The starting design was a helical minibinder of 93 residues, modelled with its third and fourth helices lying against a transcriptional regulator, or possibly one domain of it.

Target sequence: MELDLAGAELKSVLNRLRRAQGQISGVIRMIEEGRDCEEVVTQLAAASRALDRAGFAIIATGLQQCLTDVEGGIRDGEDRDAMRARLEKLFLSLA

Starting binder: SRIVREIKAIMGDLHDRLEAAGDEKALELLAEYGKAKDEPMENPTISTFVKLEKVDDKLLDNVGKTFPDPNEVYDLIDQLFPAVLEYAKEANQ

Backbone model:
Amino acid sequence: MELDLAGAELKSVLNRLRRAQGQISGVIRMIEEGRDCEEVVTQLAAASRALDRAGFAIIATGLQQCLTDVEGGIRDGEDRDAMRARLEKLFLSLA
Amino acid sequence: SRIVREIKAIMGDLHDRLEAAGDEKALELLAEYGKAKDEPMENPTISTFVKLEKVDDKLLDNVGKTFPDPNEVYDLIDQLFPAVLEYAKEANQ
């Protein structure tokens, strides 16, 4: 599946990824500085949640674009309905 | 429900932090989020979640511009969307 995100959706996804990247860099610096273990683990957990959140953004916006493209090319309502249900099931499985 | 209580707790913590910071725009966006989340909680489709994502993006962008150290606020925001999704998943079995 190719992701063909529009400019605004791409910017949003990249911003979330760059924020997560910055948080990971922050964890590395905290370890290098010898910061308290609890502080490091707390920040690492936050970075992990930021990555998960970026993943939701990628899947939601990518699947919306994919569904829009497929619906535009499909004339058979049954094939369109089946594809929609499959993509929505995939999206709902991320929780 | 447990998930609804979790969402309320996260939003309450966000509200208190944004209020303490005096970030009136972020408070407005959080209120917009509070209204917007009802659509995917009642009608969980890709489209309704994408709409919620847009409000989430606005709030995140605002906090990034106004807070010198936004990580704790980011972490709370990052938990909202997955909690709404978890609620929708349970409601649809």

All structures and binding outcomes here were predicted by computation, and none was measured in an experiment.

The target offered two kinds of surface. Its Arg16, Arg19, Arg49 and Arg53 formed a positively charged stretch, which the binder met with salt bridges from Glu53, Asp56, Asp57, Asp75 and Asp78. Alongside lay a hydrophobic patch, including target Phe56, Ala60, Leu63 and Phe91, covered by binder Ile46, Phe49, Val50, Phe81 and Leu85. Each variant was compared with the reference, meaning the best design so far, initially the starting one.

The first variant combined D56S and L60V, and computed binding went down. In the third helix, binder Asp56 had formed salt bridges with target Arg16 and Arg53, while binder Leu60 rested against target Arg16 and Arg19. The variant could not be placed reliably, leaving its contacts unknown.

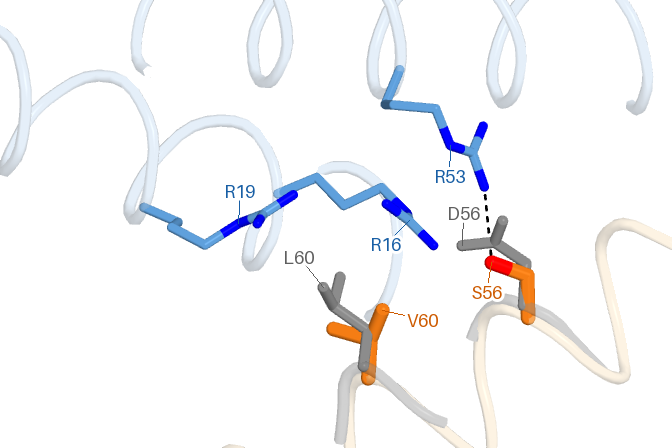
D56S and L60V with target Arg16, Arg19 and Arg53, showing old side chains in gray, new ones in orange and target residues in blue. Only one of the repeated predictions is pictured each time, with dashes for its possible hydrogen bonds; the text goes by what most predictions agree on, which may be fewer bonds.

E53A with D57Y was predicted to be strongly deleterious. Binder Glu53 had paired with target Arg16 and Arg53, and binder Asp57 with target Arg16 and Ser12. No dependable pose emerged, but removing two acids facing a basic surface was a plausible cause.

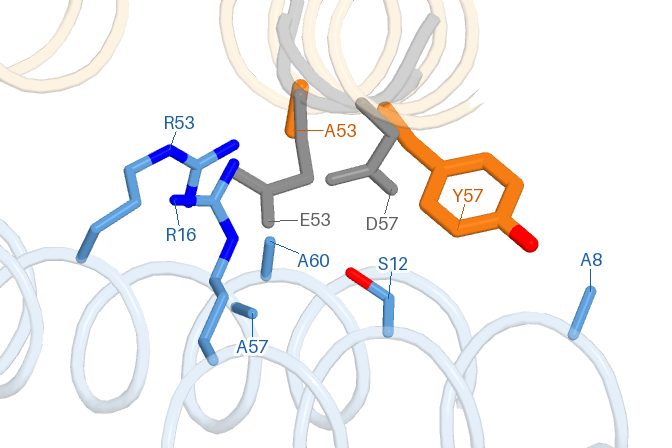
E53A and D57Y near target Ser12, Arg16, Arg53 and Ala57.

D56V alone was inferior by the score. Valine could make neither of the aspartate's salt bridges to target Arg16 and Arg53, nor any side-chain hydrogen bond. That may have been the cost, although the modelled complex was too uncertain to show it.

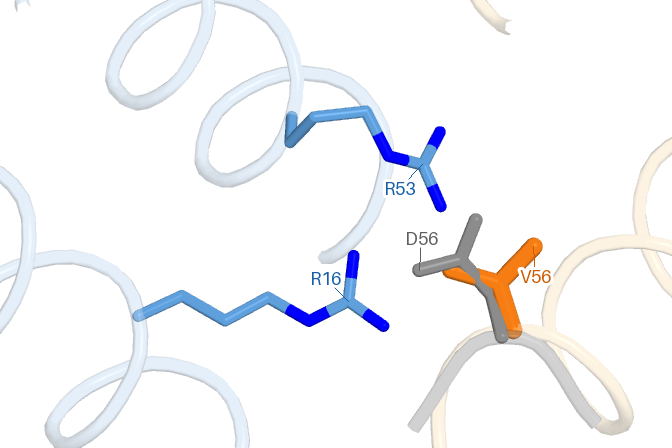
D56V beside target Arg16 and Arg53.

E53Q with L60R was predicted to be roughly neutral and was not kept. Binder Gln53 traded salt bridges for hydrogen bonds to target Arg53 and Thr61, while binder Arg60 brought a positive charge near target Arg16 and Arg19. The contacts did not explain why this apparent repulsion was tolerated.

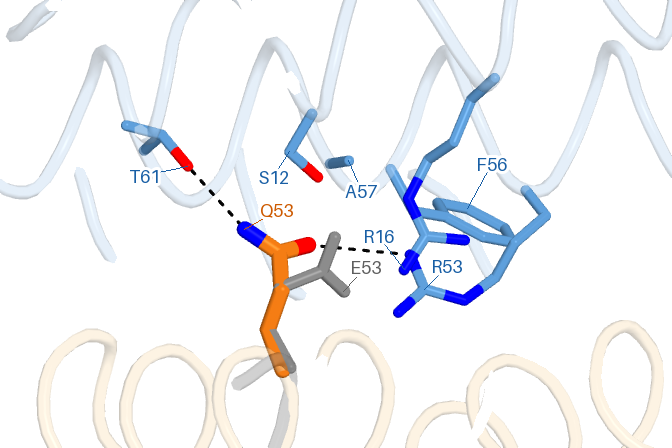
E53Q among target Arg16, Arg53, Ala57 and Thr61.

Computed binding went down with I46A and D78E. Binder Ile46, in the third helix, had nestled against target Leu63, Gln64, Leu87 and Glu88; binder Asp78, in the fourth, had paired with target Arg19. Lost hydrophobic bulk or a longer acid might have hurt, but the variant's placement was uncertain.

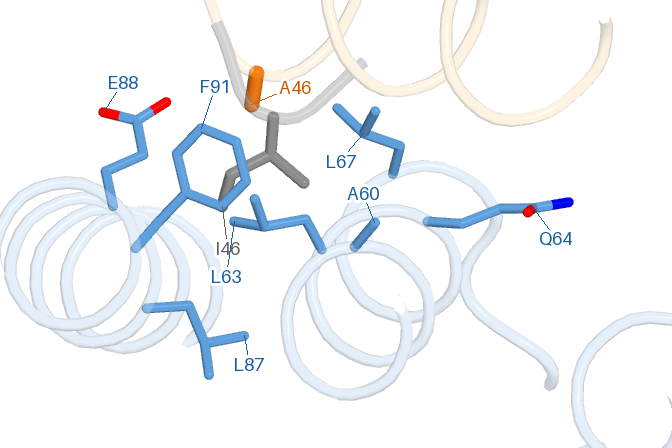
I46A with target Leu63, Gln64, Leu87 and Glu88.

With D56F and F81N, computed binding fell steeply. Besides losing Asp56, the binder gave up Phe81, a fourth-helix ring that had lain against target Arg53, Phe56 and Phe91. The pose was unresolved, and either replacement could have been responsible.

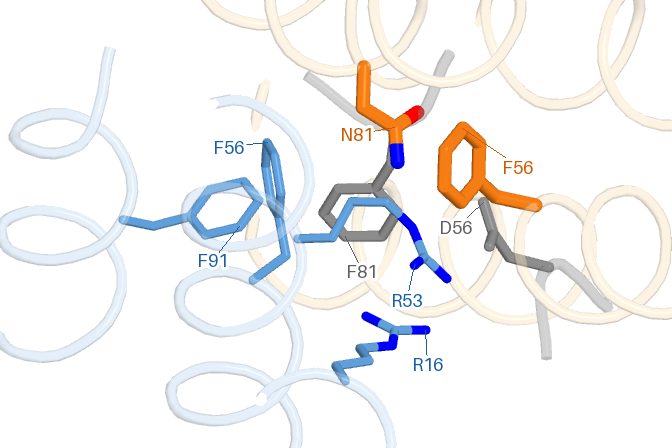
F81N and D56F near target Arg16, Arg53, Phe56 and Phe91.

D61N with N71L was superior by the score and became the reference. Binder position 61 made no lasting target contact before or after. In the fourth helix, Asn71 had only grazed target Gln23, whereas leucine settled against it. That packing was the likelier source of the gain, though it was not tested alone. Binder Ser47 lost a backbone hydrogen bond to target Gln64, and binder Asp57 its salt bridge to target Arg16, which reappeared in later models.

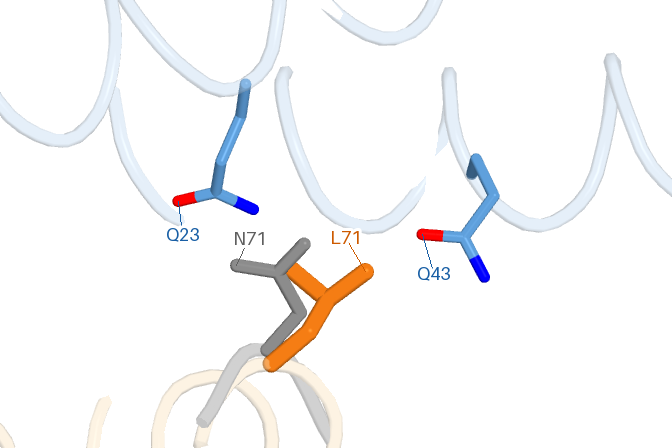
N71L beside target Gln23 and Gln43.

D56S, now alone, was predicted to be beneficial and was carried forward too. Serine exchanged two salt bridges for a hydrogen bond to target Arg16. Binder Phe49 and Glu53 gained contact with target Phe56, while some neighboring packing was lost. A small polar residue apparently sufficed here, so the first variant's decline may have reflected L60V or the different background.

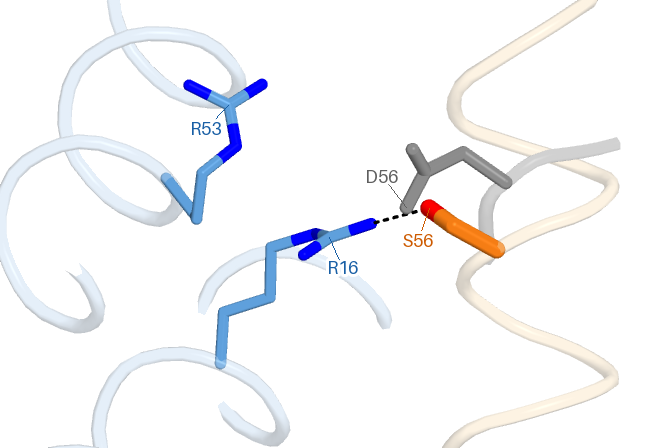
D56S with target Arg16 and Arg53.

Q79A sent computed binding sharply down. In the fourth helix, binder Gln79 had leaned on target Arg49, and alanine kept no steady hold on the target. Although other contacts shifted too, this single replacement suggested that reaching the arginine mattered.

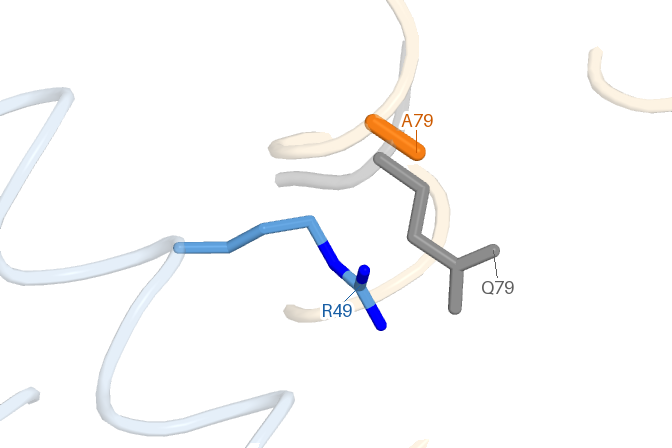
Q79A beside target Arg49.

D57S with D75E was far inferior by the score. Binder Asp57 had bonded to target Ser12 and Arg16, and binder Asp75 had sat against target Ala46 while pairing with Arg49. One acid was removed and the other lengthened, but no trustworthy pose showed the consequences.

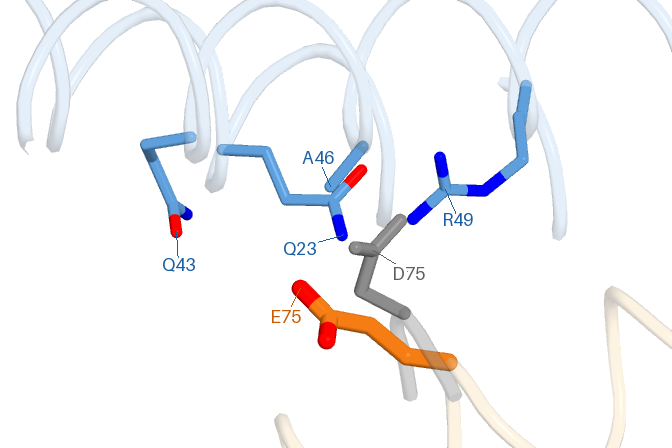
D75E near target Gln43, Ala46 and Arg49.

The pair L60A and L71A was predicted to be highly deleterious. The leucines had rested on target Arg19 and Gln23, respectively, and the alanines scarcely reached either. Even polar side chains offer carbon stems to pack against, and losing that contact probably contributed.

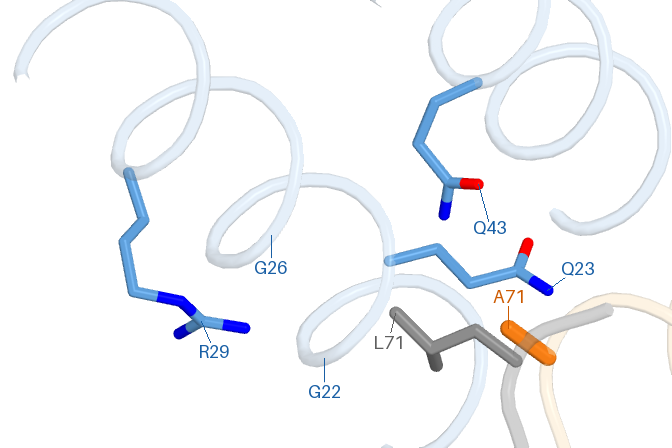
L71A with target Gly22, Gln23, Gly26 and Gln43.

Computed binding also went down with L71I. Isoleucine still touched target Gln23, but the backbone hydrogen bond to it disappeared, as did two hydrogen bonds elsewhere. Branching closer to the backbone may have suited this spot less well.

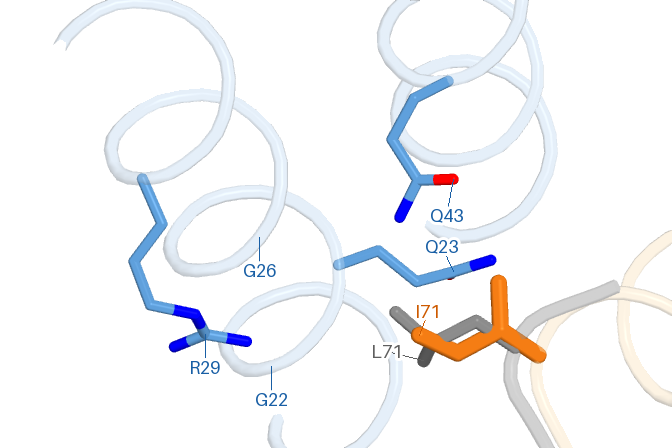
L71I near target Gln23, Gly26 and Gln43.

P44Y with E53D was much inferior by the score. Binder Pro44, in a loop, had only brushed target Leu92, and tyrosine found no stable partner. The shorter acid at binder position 53 kept its salt bridge to target Arg16 but lost that to target Arg53, possibly for lack of reach.

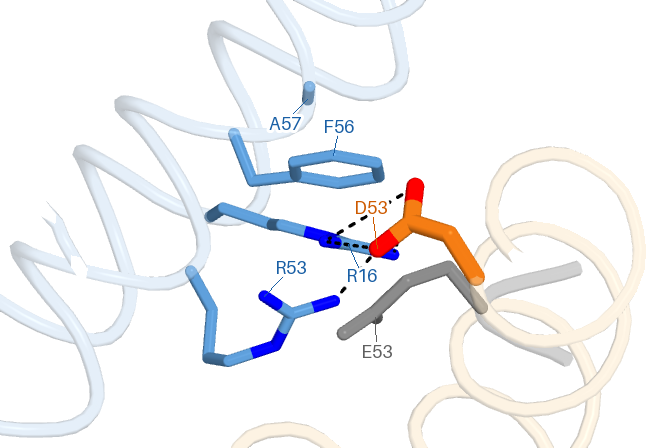
E53D among target Arg16, Arg53, Phe56 and Ala57.

On its own, D75Q was predicted to be strongly deleterious. Glutamine preserved the contact with target Ala46 but gave up the salt bridge to target Arg49, suggesting that negative charge mattered here.

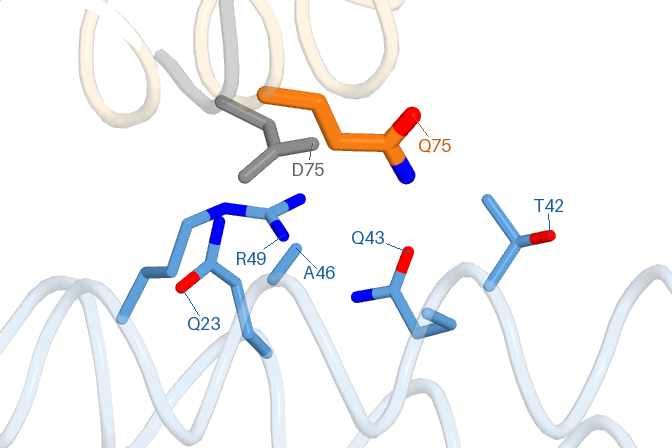
D75Q with target Gln43, Ala46 and Arg49.

When L60E was combined with L71F, computed binding dropped a long way. Binder Glu60 formed salt bridges with target Arg16, Arg19 and Arg53. However, binder Phe71, though still against target Gln23, lacked leucine's backbone hydrogen bond, and binder Phe49 and Glu53 left target Phe56. Extra salt bridges apparently could not offset a poorer fit.

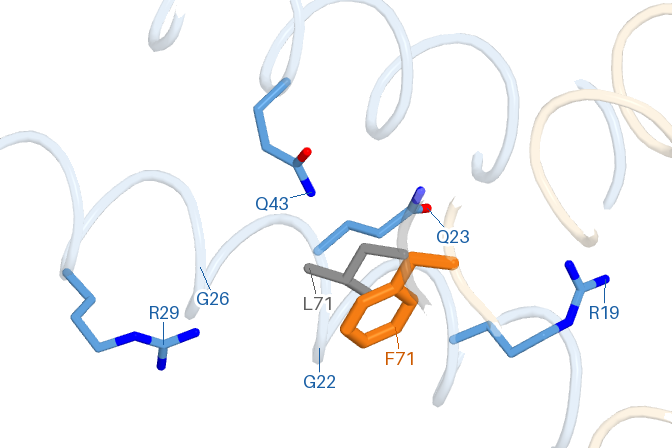
L71F near target Arg19, Gln23, Gly26 and Gln43.

E53L with L71D came out far inferior by the score. Binder Leu53 lost the glutamate's salt bridges and lay against target Ala57 instead of Phe56. Binder Asp71 gained a hydrogen bond to target Gln43 but lost the backbone one to target Gln23. The two effects could not be separated.

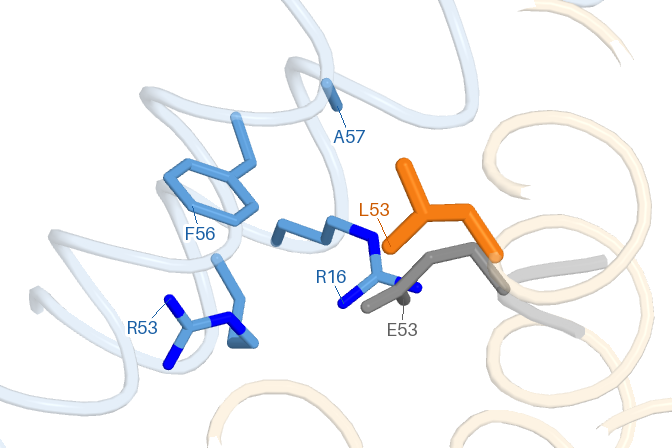
E53L beside target Arg16, Arg53, Phe56 and Ala57.

The prediction for L60Q with D78Y was strongly deleterious. Binder Leu60 had contacted target Arg19, and binder Asp78 target Arg53. A bulky ring replacing an acid among arginines might have been unfavorable, but the complex could not be modelled with confidence.

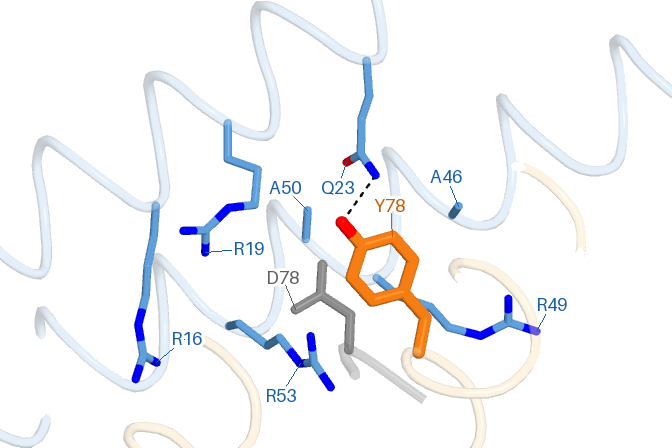
D78Y among target Arg16, Arg19, Arg49 and Arg53.

With E53I and P82D, computed binding went up, and both were kept. Binder Ile53 gave up the salt bridges but retained the backbone hydrogen bond to target Arg16 and covered both target Phe56 and Ala57. In the fourth helix, Pro82 had lacked a steady partner in the reference, whereas Asp82 formed salt bridges with target Arg49 and Arg53. The new acid may have taken over part of the glutamate's role, though neither replacement was tested alone.

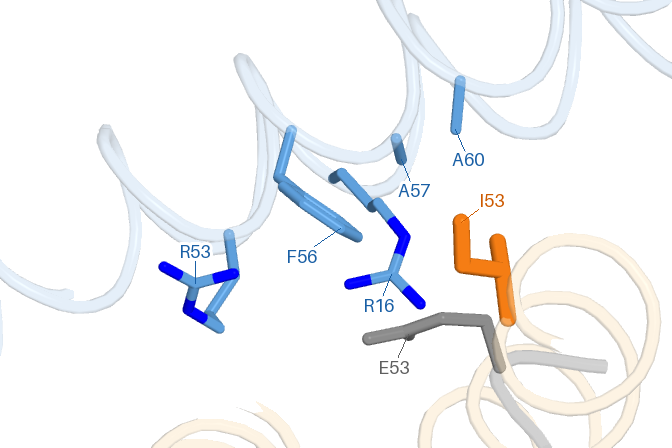
E53I with target Arg16, Arg53, Phe56 and Ala57.

That variant, carrying E53I, D56S, D61N, N71L and P82D, was the best overall. It was far superior to the start by the score, with a confidently predicted interface.

Final binder: SRIVREIKAIMGDLHDRLEAAGDEKALELLAEYGKAKDEPMENPTISTFVKLIKVSDKLLNNVGKTFPDPLEVYDLIDQLFDAVLEYAKEANQ

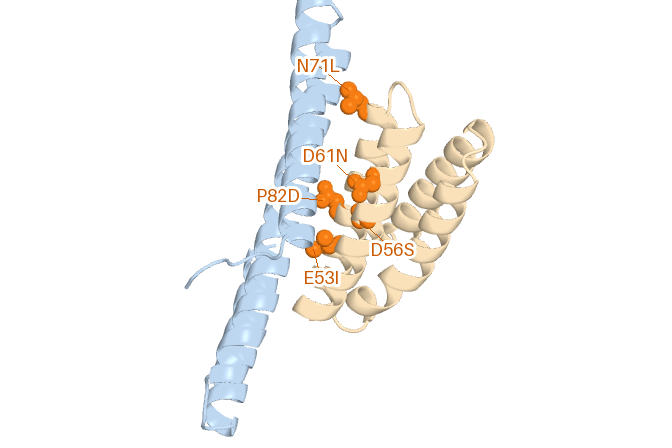
The whole final complex, with the target pale blue, the binder pale orange and side chains that differ from the start as orange spheres.

The predictions favored a binder that met the target's arginines with well-placed acids: Asp75 and Asp82 at target Arg49, Asp82 also at target Arg53, and Asp57 at target Arg16. Binder Gln79 added contact with target Arg49, and a small hydrogen-bonding serine suited binder position 56. They also favored hydrophobic cover from binder Ile46, Phe49, Val50, Phe81 and Leu85, joined by Ile53 when Asp82 was present, with leucines at binder positions 60 and 71 against target Arg19 and Gln23. They disfavored neutralizing binder Asp75, trimming Gln79, and placing valine at 56 or isoleucine at 71. Paired replacements argued, less directly, against shrinking the binder's hydrophobic side chains or sacrificing their fit simply to add salt bridges.